The binder covers a patch of loops and short stretches of strand on a thioesterase from Spirochaetota, a surface that mixes polar side chains, exposed backbone and hydrophobic groups. Every structure and binding outcome here comes from computation, not from measurement.

Target sequence: MKKIKTEIRVRFGECDYYQHVNNTVYMTYINIGLSDYLRSIWKDLKNLPYQIHIVHVGIDFKASATFDDTLIVETWVSKVGESSIHFQHTISNKETGVMIVEAKKICVLLDTKTGIKISVPEELRKEAA

The starting minibinder, which is the first lead: SNYYRQLVRGVLALIDALEASGGDKELLAQVRYHLGSAINLFASGRVFPWDEAEKATFKEIIKLYFEEDYRKAAEILKKLVDKKLN

Predicted structure:
Amino acid sequence: MKKIKTEIRVRFGECDYYQHVNNTVYMTYINIGLSDYLRSIWKDLKNLPYQIHIVHVGIDFKASATFDDTLIVETWVSKVGESSIHFQHTISNKETGVMIVEAKKICVLLDTKTGIKISVPEELRKEAA
Amino acid sequence: SNYYRQLVRGVLALIDALEASGGDKELLAQVRYHLGSAINLFASGRVFPWDEAEKATFKEIIKLYFEEDYRKAAEILKKLVDKKLN
């Protein structure tokens, strides 16, 4: 099971008045992680024959992060259905290892030209093996 | 009065409540969240700089957190924070 690590330093503008990362910002971090995962498979994300459409996101908040923390986002494929790909994400503090977020993302693939949902291609299907 | 002292006291109060409840699941989740958040905040050294011995103590706090010995982790953290504030 391939896990892709994305390192993120928390910026001041991502925090509330108490210097804690706004919970909605973690969605941005997991989306960056997804992009890095896809880049590990395809070199040109702008010319994919597929559109990857997110149909479900679940996020569990396990601890907080603050300004200038370094975070590790891990992304991997947990399950591949006929037409769906299940991604898992974790966010942890790089220094302490303490878990901040656990997340799940379910995606479907659409053919770029037709917009019709397609079966998961082999290069993604084997990511779950 | 000090924000950081009150933060650690709040974690210990949650642990007191968890123990009094006999292990209530919601209180356990709150202890994990707030103690983990406190560990992340203080371990950086941005609030208080830590010398080498204090860094070693922080490694023990983190170990205890992962072992789910929240009382002991929080008590050691409290001593460390109180020392910096005195």

All substitutions are in the binder, and each candidate is built on and compared with the current lead.

What happens with Asn40Arg in helix 2, Arg46Tyr in the following loop and Phe66Tyr in helix 3? The set is predicted to be severely damaging, and no reliable pose emerges. In the lead, Asn40 hydrogen-bonds to target Thr96 and the Ser64 backbone, Arg46 forms a salt bridge with target Asp69, and Phe66 rests on target Gly97 and Val98. A long arginine may not fit where asparagine bridges two loops.

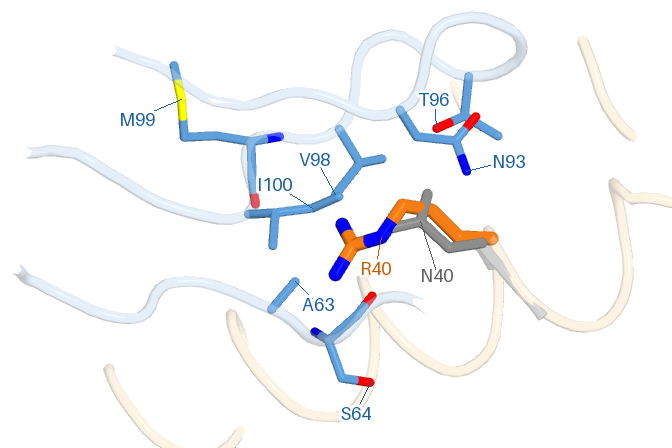
Asn40Arg overlaid on the lead's pose near target Ser64, Asn93 and Thr96, with the old side chain gray, the new one orange and target residues blue. Here and below, any dashes link polar atoms that lie close in one sampled model; a bond that most other predictions lack is treated as absent in the text.

How do Ile39Thr, Ala43Thr and Ser44Tyr fare in helix 2? Heavy damage is predicted, leaving the binder's placement uncertain. Ile39 lies against target Thr96, while Ala43 and Ser44 only graze Glu95 on that loop. Lost hydrophobic cover or crowding by tyrosine could be responsible.

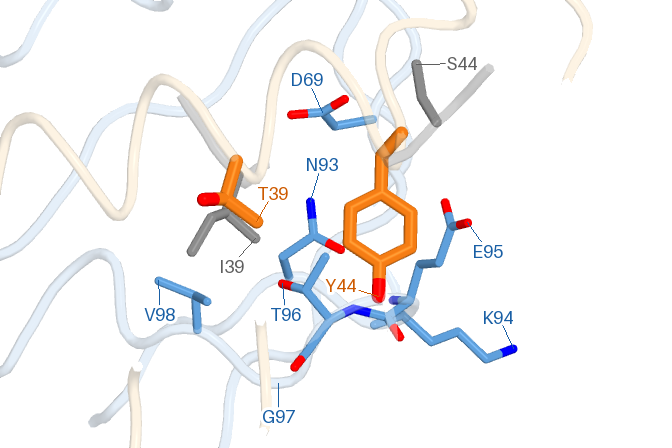
Ser44Tyr and Ile39Thr overlaid on the lead's pose near target Glu95 and Thr96.

What about Ala43Val, Arg46Lys and Phe66Asn? This candidate is predicted to be damaging. Val43 sits more fully on target Glu95 and Thr96, and Lys46 keeps the salt bridge. However, Asn66 gives up phenylalanine's packing on target Gly97 and Val98, and binder Ile39 loses its contact with target Thr96, which may outweigh the gains.

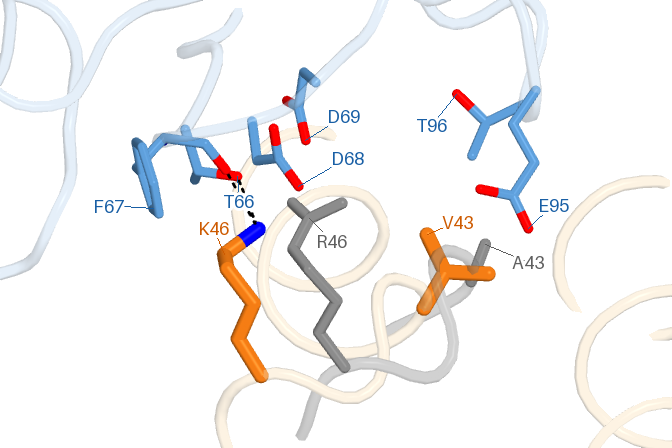
Arg46Lys and Ala43Val with target Phe67, Asp69, Glu95 and Thr96.

Where do Arg32Gln, Ile39Thr and Asn40Val, all in helix 2, take the design? They are predicted to be very damaging, with no dependable pose. Arg32 only brushes target Lys62, so the others are likelier causes: valine cannot make Asn40's side-chain hydrogen bonds, and threonine offers target Thr96 less nonpolar surface.

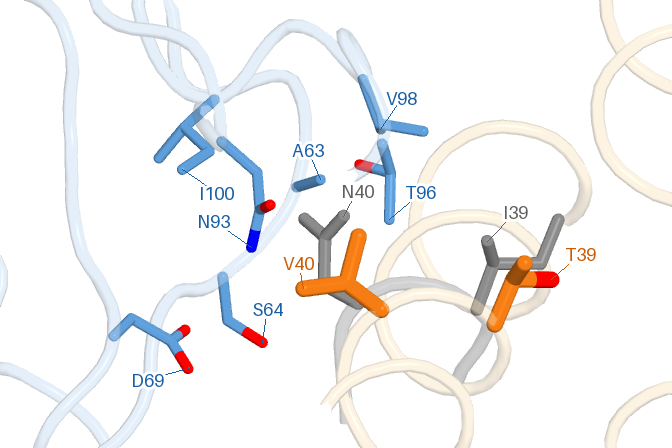
Asn40Val and Ile39Thr overlaid on the lead's pose near target Ser64, Asn93 and Thr96.

What comes of the loop substitution Trp50Tyr with Phe66His? The pair is predicted to be advantageous, and both carry forward in the current lead. His66 leaves target Val98 but keeps a ring against Gly97 and adds a hydrogen bond to the Thr96 backbone. Binder Asn40 also gains one to target Asn93. Position 50 makes no lasting target contact, so histidine's blend of packing and polarity is the likelier, though unproven, explanation.

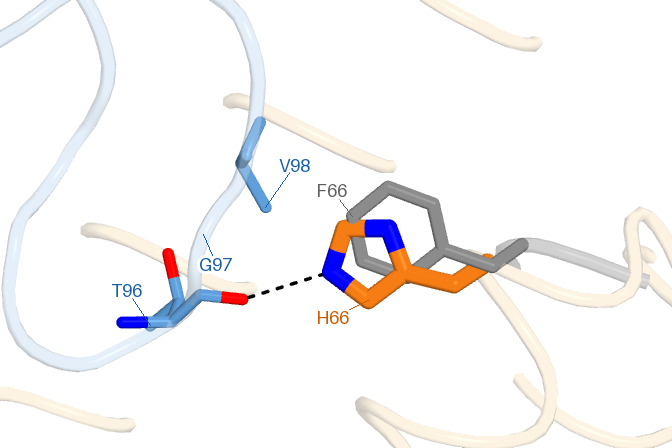
Phe66His with target Thr96, Gly97 and Val98.

How does the binder respond to Ser37Ile in helix 2 with Arg46Ile? The prediction is severely damaging, without a trustworthy pose. Ser37 hydrogen-bonds to target Ser64, and Arg46 to target Thr66 and the Phe67 backbone. Isoleucine's side chain can replace none of these bonds.

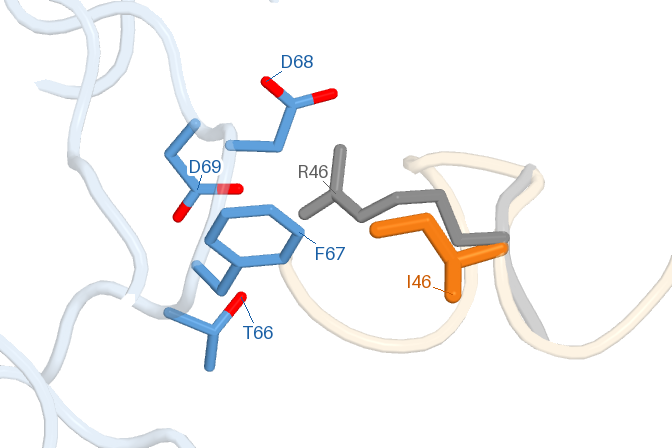
Arg46Ile overlaid on the lead's pose near target Thr66, Phe67 and Asp69.

What if Ser37Tyr and Asn40Val join Ile62Ser in helix 3? Again the result is predicted to be highly damaging, and the pose is unresolved. The changes put a large ring beside target Ser64, remove Asn40's polar side chain and take away Ile62's hydrophobic contact with target Thr96. Any could matter.

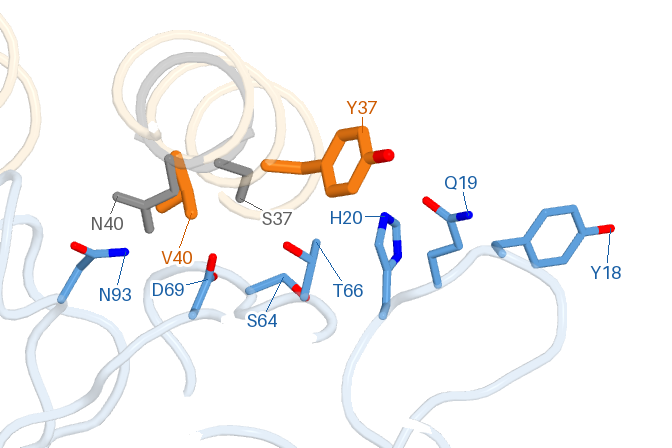
Asn40Val and Ser37Tyr with target His20, Ser64 and Asn93.

And Tyr33Ser and Ala43Leu in helix 2, with Arg46Tyr? These are predicted to be badly damaging, with no convincing placement. Tyr33 spreads across target Phe61, Lys62 and Ala63, a span serine is probably too small to cover, and Arg46's salt bridge is sacrificed too.

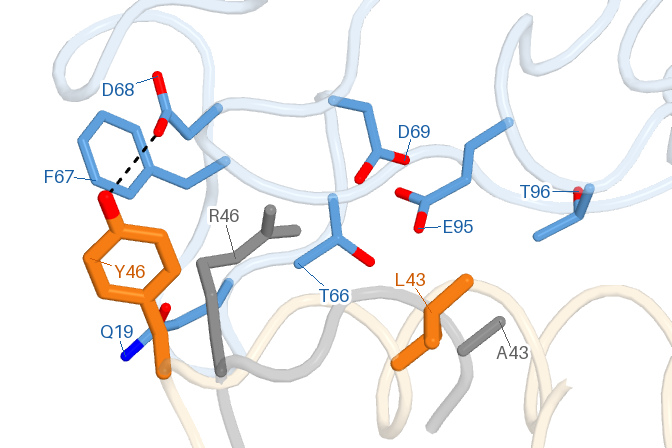
Arg46Tyr and Ala43Leu with target Phe67, Asp69, Glu95 and Thr96.

What follows from Leu7Lys in helix 1, Ala43His in helix 2 and Leu64Phe in helix 3? The combination is predicted to be advantageous and becomes the current lead. His43 lies against target Glu95 and Thr96, which alanine hardly reached, and its polar ring plausibly suits that polar loop. Lys7 just skims target His20, Phe64 has no stable target contact, and binder Ser37 drops its bond to the target Ser64 side chain. Credit cannot be assigned to one substitution.

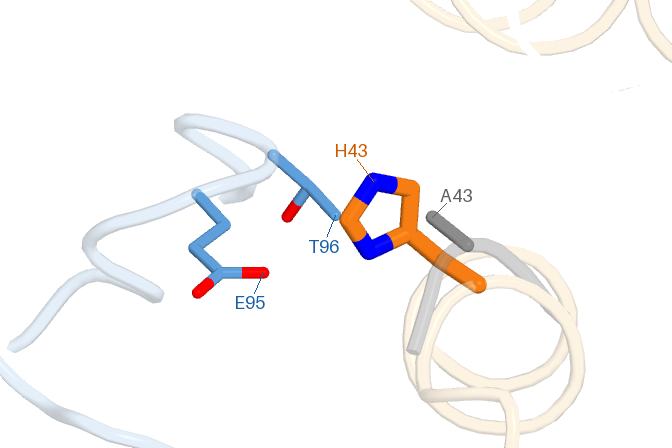
Ala43His with target Glu95 and Thr96.

What do Tyr33His, Ser37Asn and Leu41Ile do to helix 2? They are predicted to be severely damaging, and no clear pose survives. The original residues line target Phe61 through Ser64, with Leu41 on target Thr66. Even modest changes of shape may spoil the fit along this stretch.

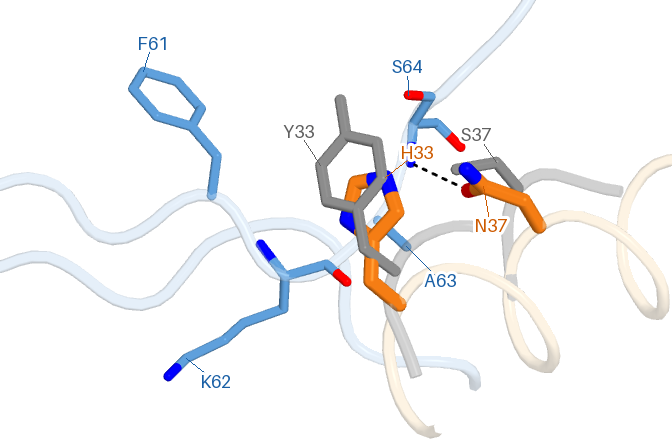
Tyr33His and Ser37Asn with target Phe61, Lys62, Ala63 and Ser64.

How about Tyr3Val in helix 1, with Gly36Val and His43Gln in helix 2? A strongly damaging effect is predicted, with the pose in doubt. Tyr3 leans on target Tyr18 and hydrogen-bonds to His20, a bond valine cannot supply. Val36 adds bulk near target Ala63 and Val98, and Gln43 removes the ring against target Glu95 and Thr96.

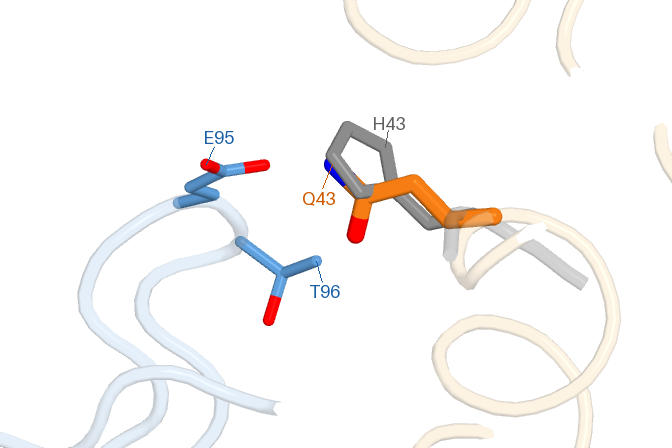
His43Gln overlaid on the lead's pose near target Glu95 and Thr96.

What is the effect of Arg32Lys with Ala73Ser in helix 4? The pair is predicted to be tolerated, with essentially no change, so the current lead stays. Lysine keeps arginine's charge and its glancing contact with target Lys62, while position 73 remains outside the interface.

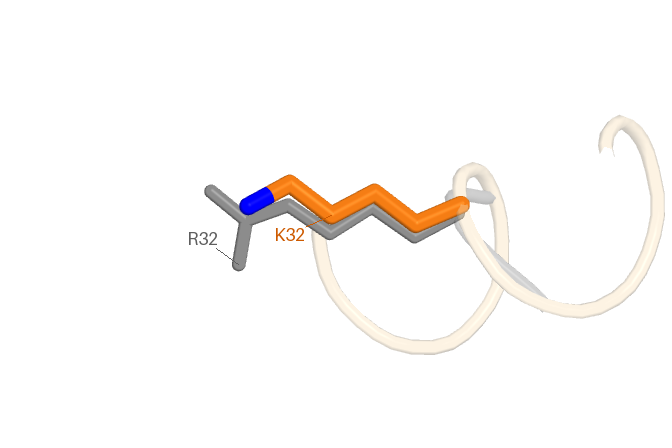
Arg32Lys, with no target residue near enough to be drawn.

What happens with Ser37His and Ile62His? This pair is predicted to be very damaging. His37 trades serine's hydrogen bond to the target Ser64 backbone for one to the Gln19 backbone, and binder Tyr3 loses its bond to target His20. His62 still meets target Thr96. New contacts appear around target Tyr18 and Gln19, but apparently do not compensate.

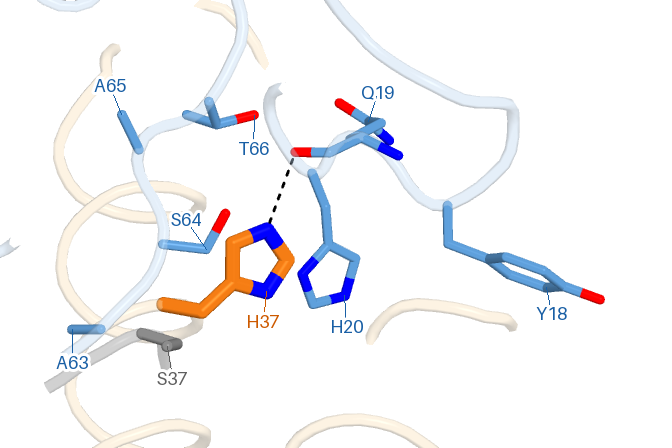
Ser37His with target Gln19, His20 and Ser64.

How do Gly36Val, Ile39Trp and Arg46Gln work together? The outcome is predicted to be heavily damaging, and the binder shifts. Val36 presses on target Ala63 and Val98, Trp39 stays on Thr96, and Gln46 merely grazes Gln19. Binder Ser37 loses target Ser64, and binder Tyr3 its bond to target His20, suggesting that the added bulk displaces helix 2.

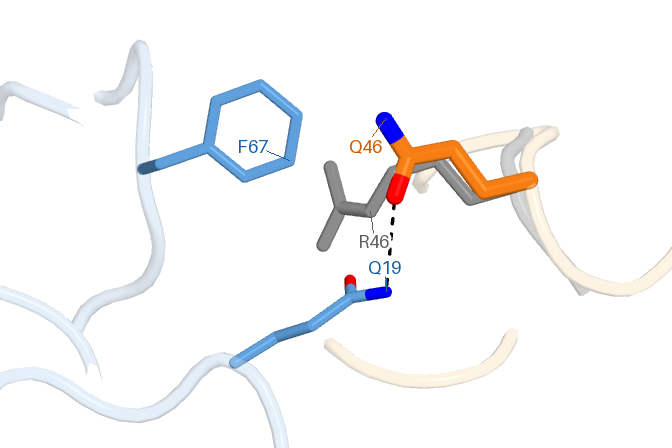
Arg46Gln with target Gln19 and Phe67, the earlier binder overlaid on the new pose.

What about Tyr33Trp with Tyr65Phe in helix 3? They are predicted to be damaging. Phe65 retains tyrosine's contact with target Val98, but Trp33 exchanges target Phe61 for Ser64, and binder Tyr3 again loses its hydrogen bond. The larger ring may sit less well on this stretch.

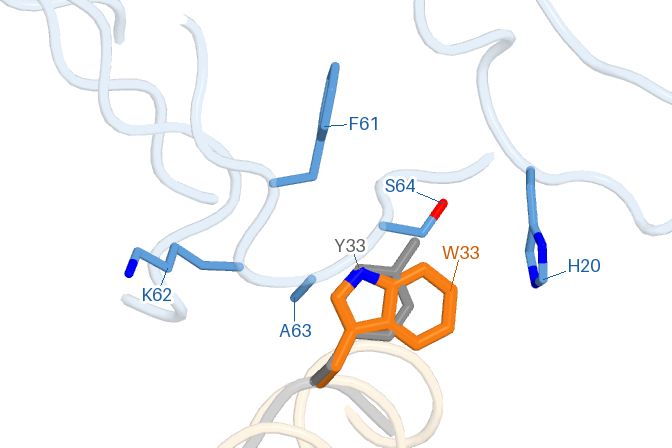
Tyr33Trp with target Phe61, Lys62, Ala63 and Ser64.

What results from Arg46Thr with Ile15Val in helix 1, Phe58Leu in helix 3 and Tyr70Phe in helix 4? The set is predicted to be advantageous, and all four enter the current lead. Thr46 gives up arginine's hydrogen bonds and salt bridge, but stays against target Phe67 and hydrogen-bonds to Gln19. The salt bridge therefore appears dispensable. The other three make no persistent target contact and might act through the binder's fold, so the contacts alone do not explain the gain.

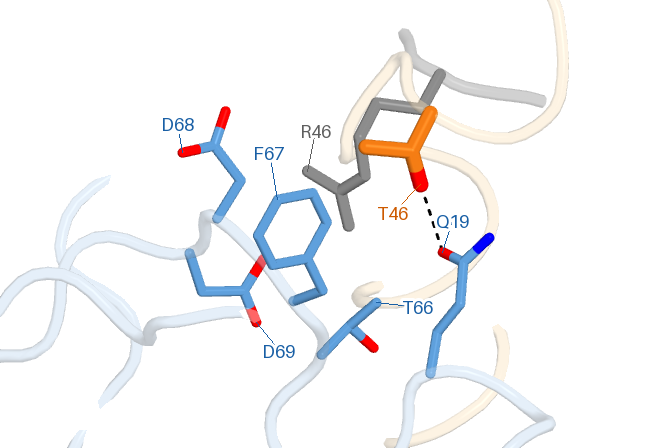
Arg46Thr with target Gln19, Phe67 and Asp69.

How do Tyr33Gln, Ser37Arg and Ser44Val fare? They are predicted to be severely damaging, with no credible pose. Ser44 is only marginally in contact, whereas Gln33 removes the ring over target Phe61 to Ala63, and Arg37 probably crowds target Ser64.

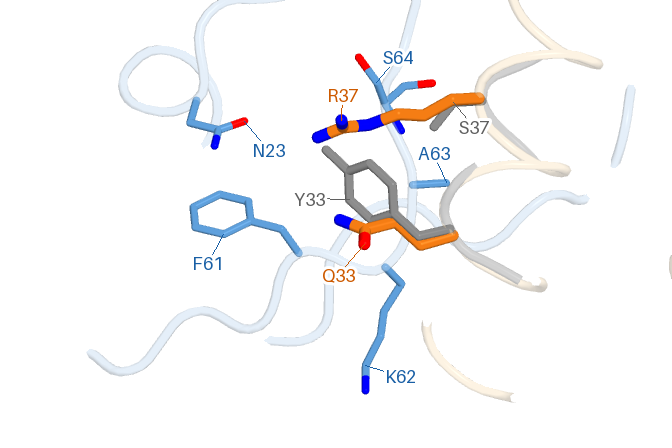
Tyr33Gln and Ser37Arg overlaid on the lead's pose near target Phe61 and Ser64.

The best design is the candidate that introduced Thr46, predicted to be far better than the start and to have a well-defined interface: SNYYRQKVRGVLALVDALEASGGDKELLAQVRYHLGSAINLFHSGTVFPYDEAEKATLKEIIKFYHEEDFRKAAEILKKLVDKKLN

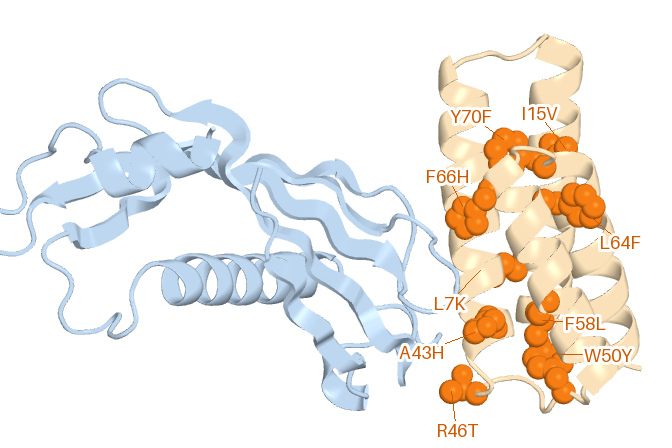
The final complex, with the target pale blue, the binder pale orange and side chains that differ from the start as orange spheres.

What does this target want from a binder? The predictions favor a close-fitting helix 2, with Tyr33 across target Phe61 to Ala63, a small Ser37 bonding to the target Ser64 backbone, and a polar Asn40 linking target Ser64, Asn93 and Thr96. Around target Glu95 to Val98, they favor hydrophobic Ile39 and Ile62, aromatic Tyr65, and polar rings at His43 and His66. At the edge, binder Tyr3 engages target Tyr18 and His20, while a short, polar Thr46 meets target Gln19 and Phe67.

The predictions argue against bulk at binder positions 36 and 37, replacing Tyr33 or Asn40, and polar residues at 39 or 62. Since every candidate combines substitutions, these preferences remain inferences.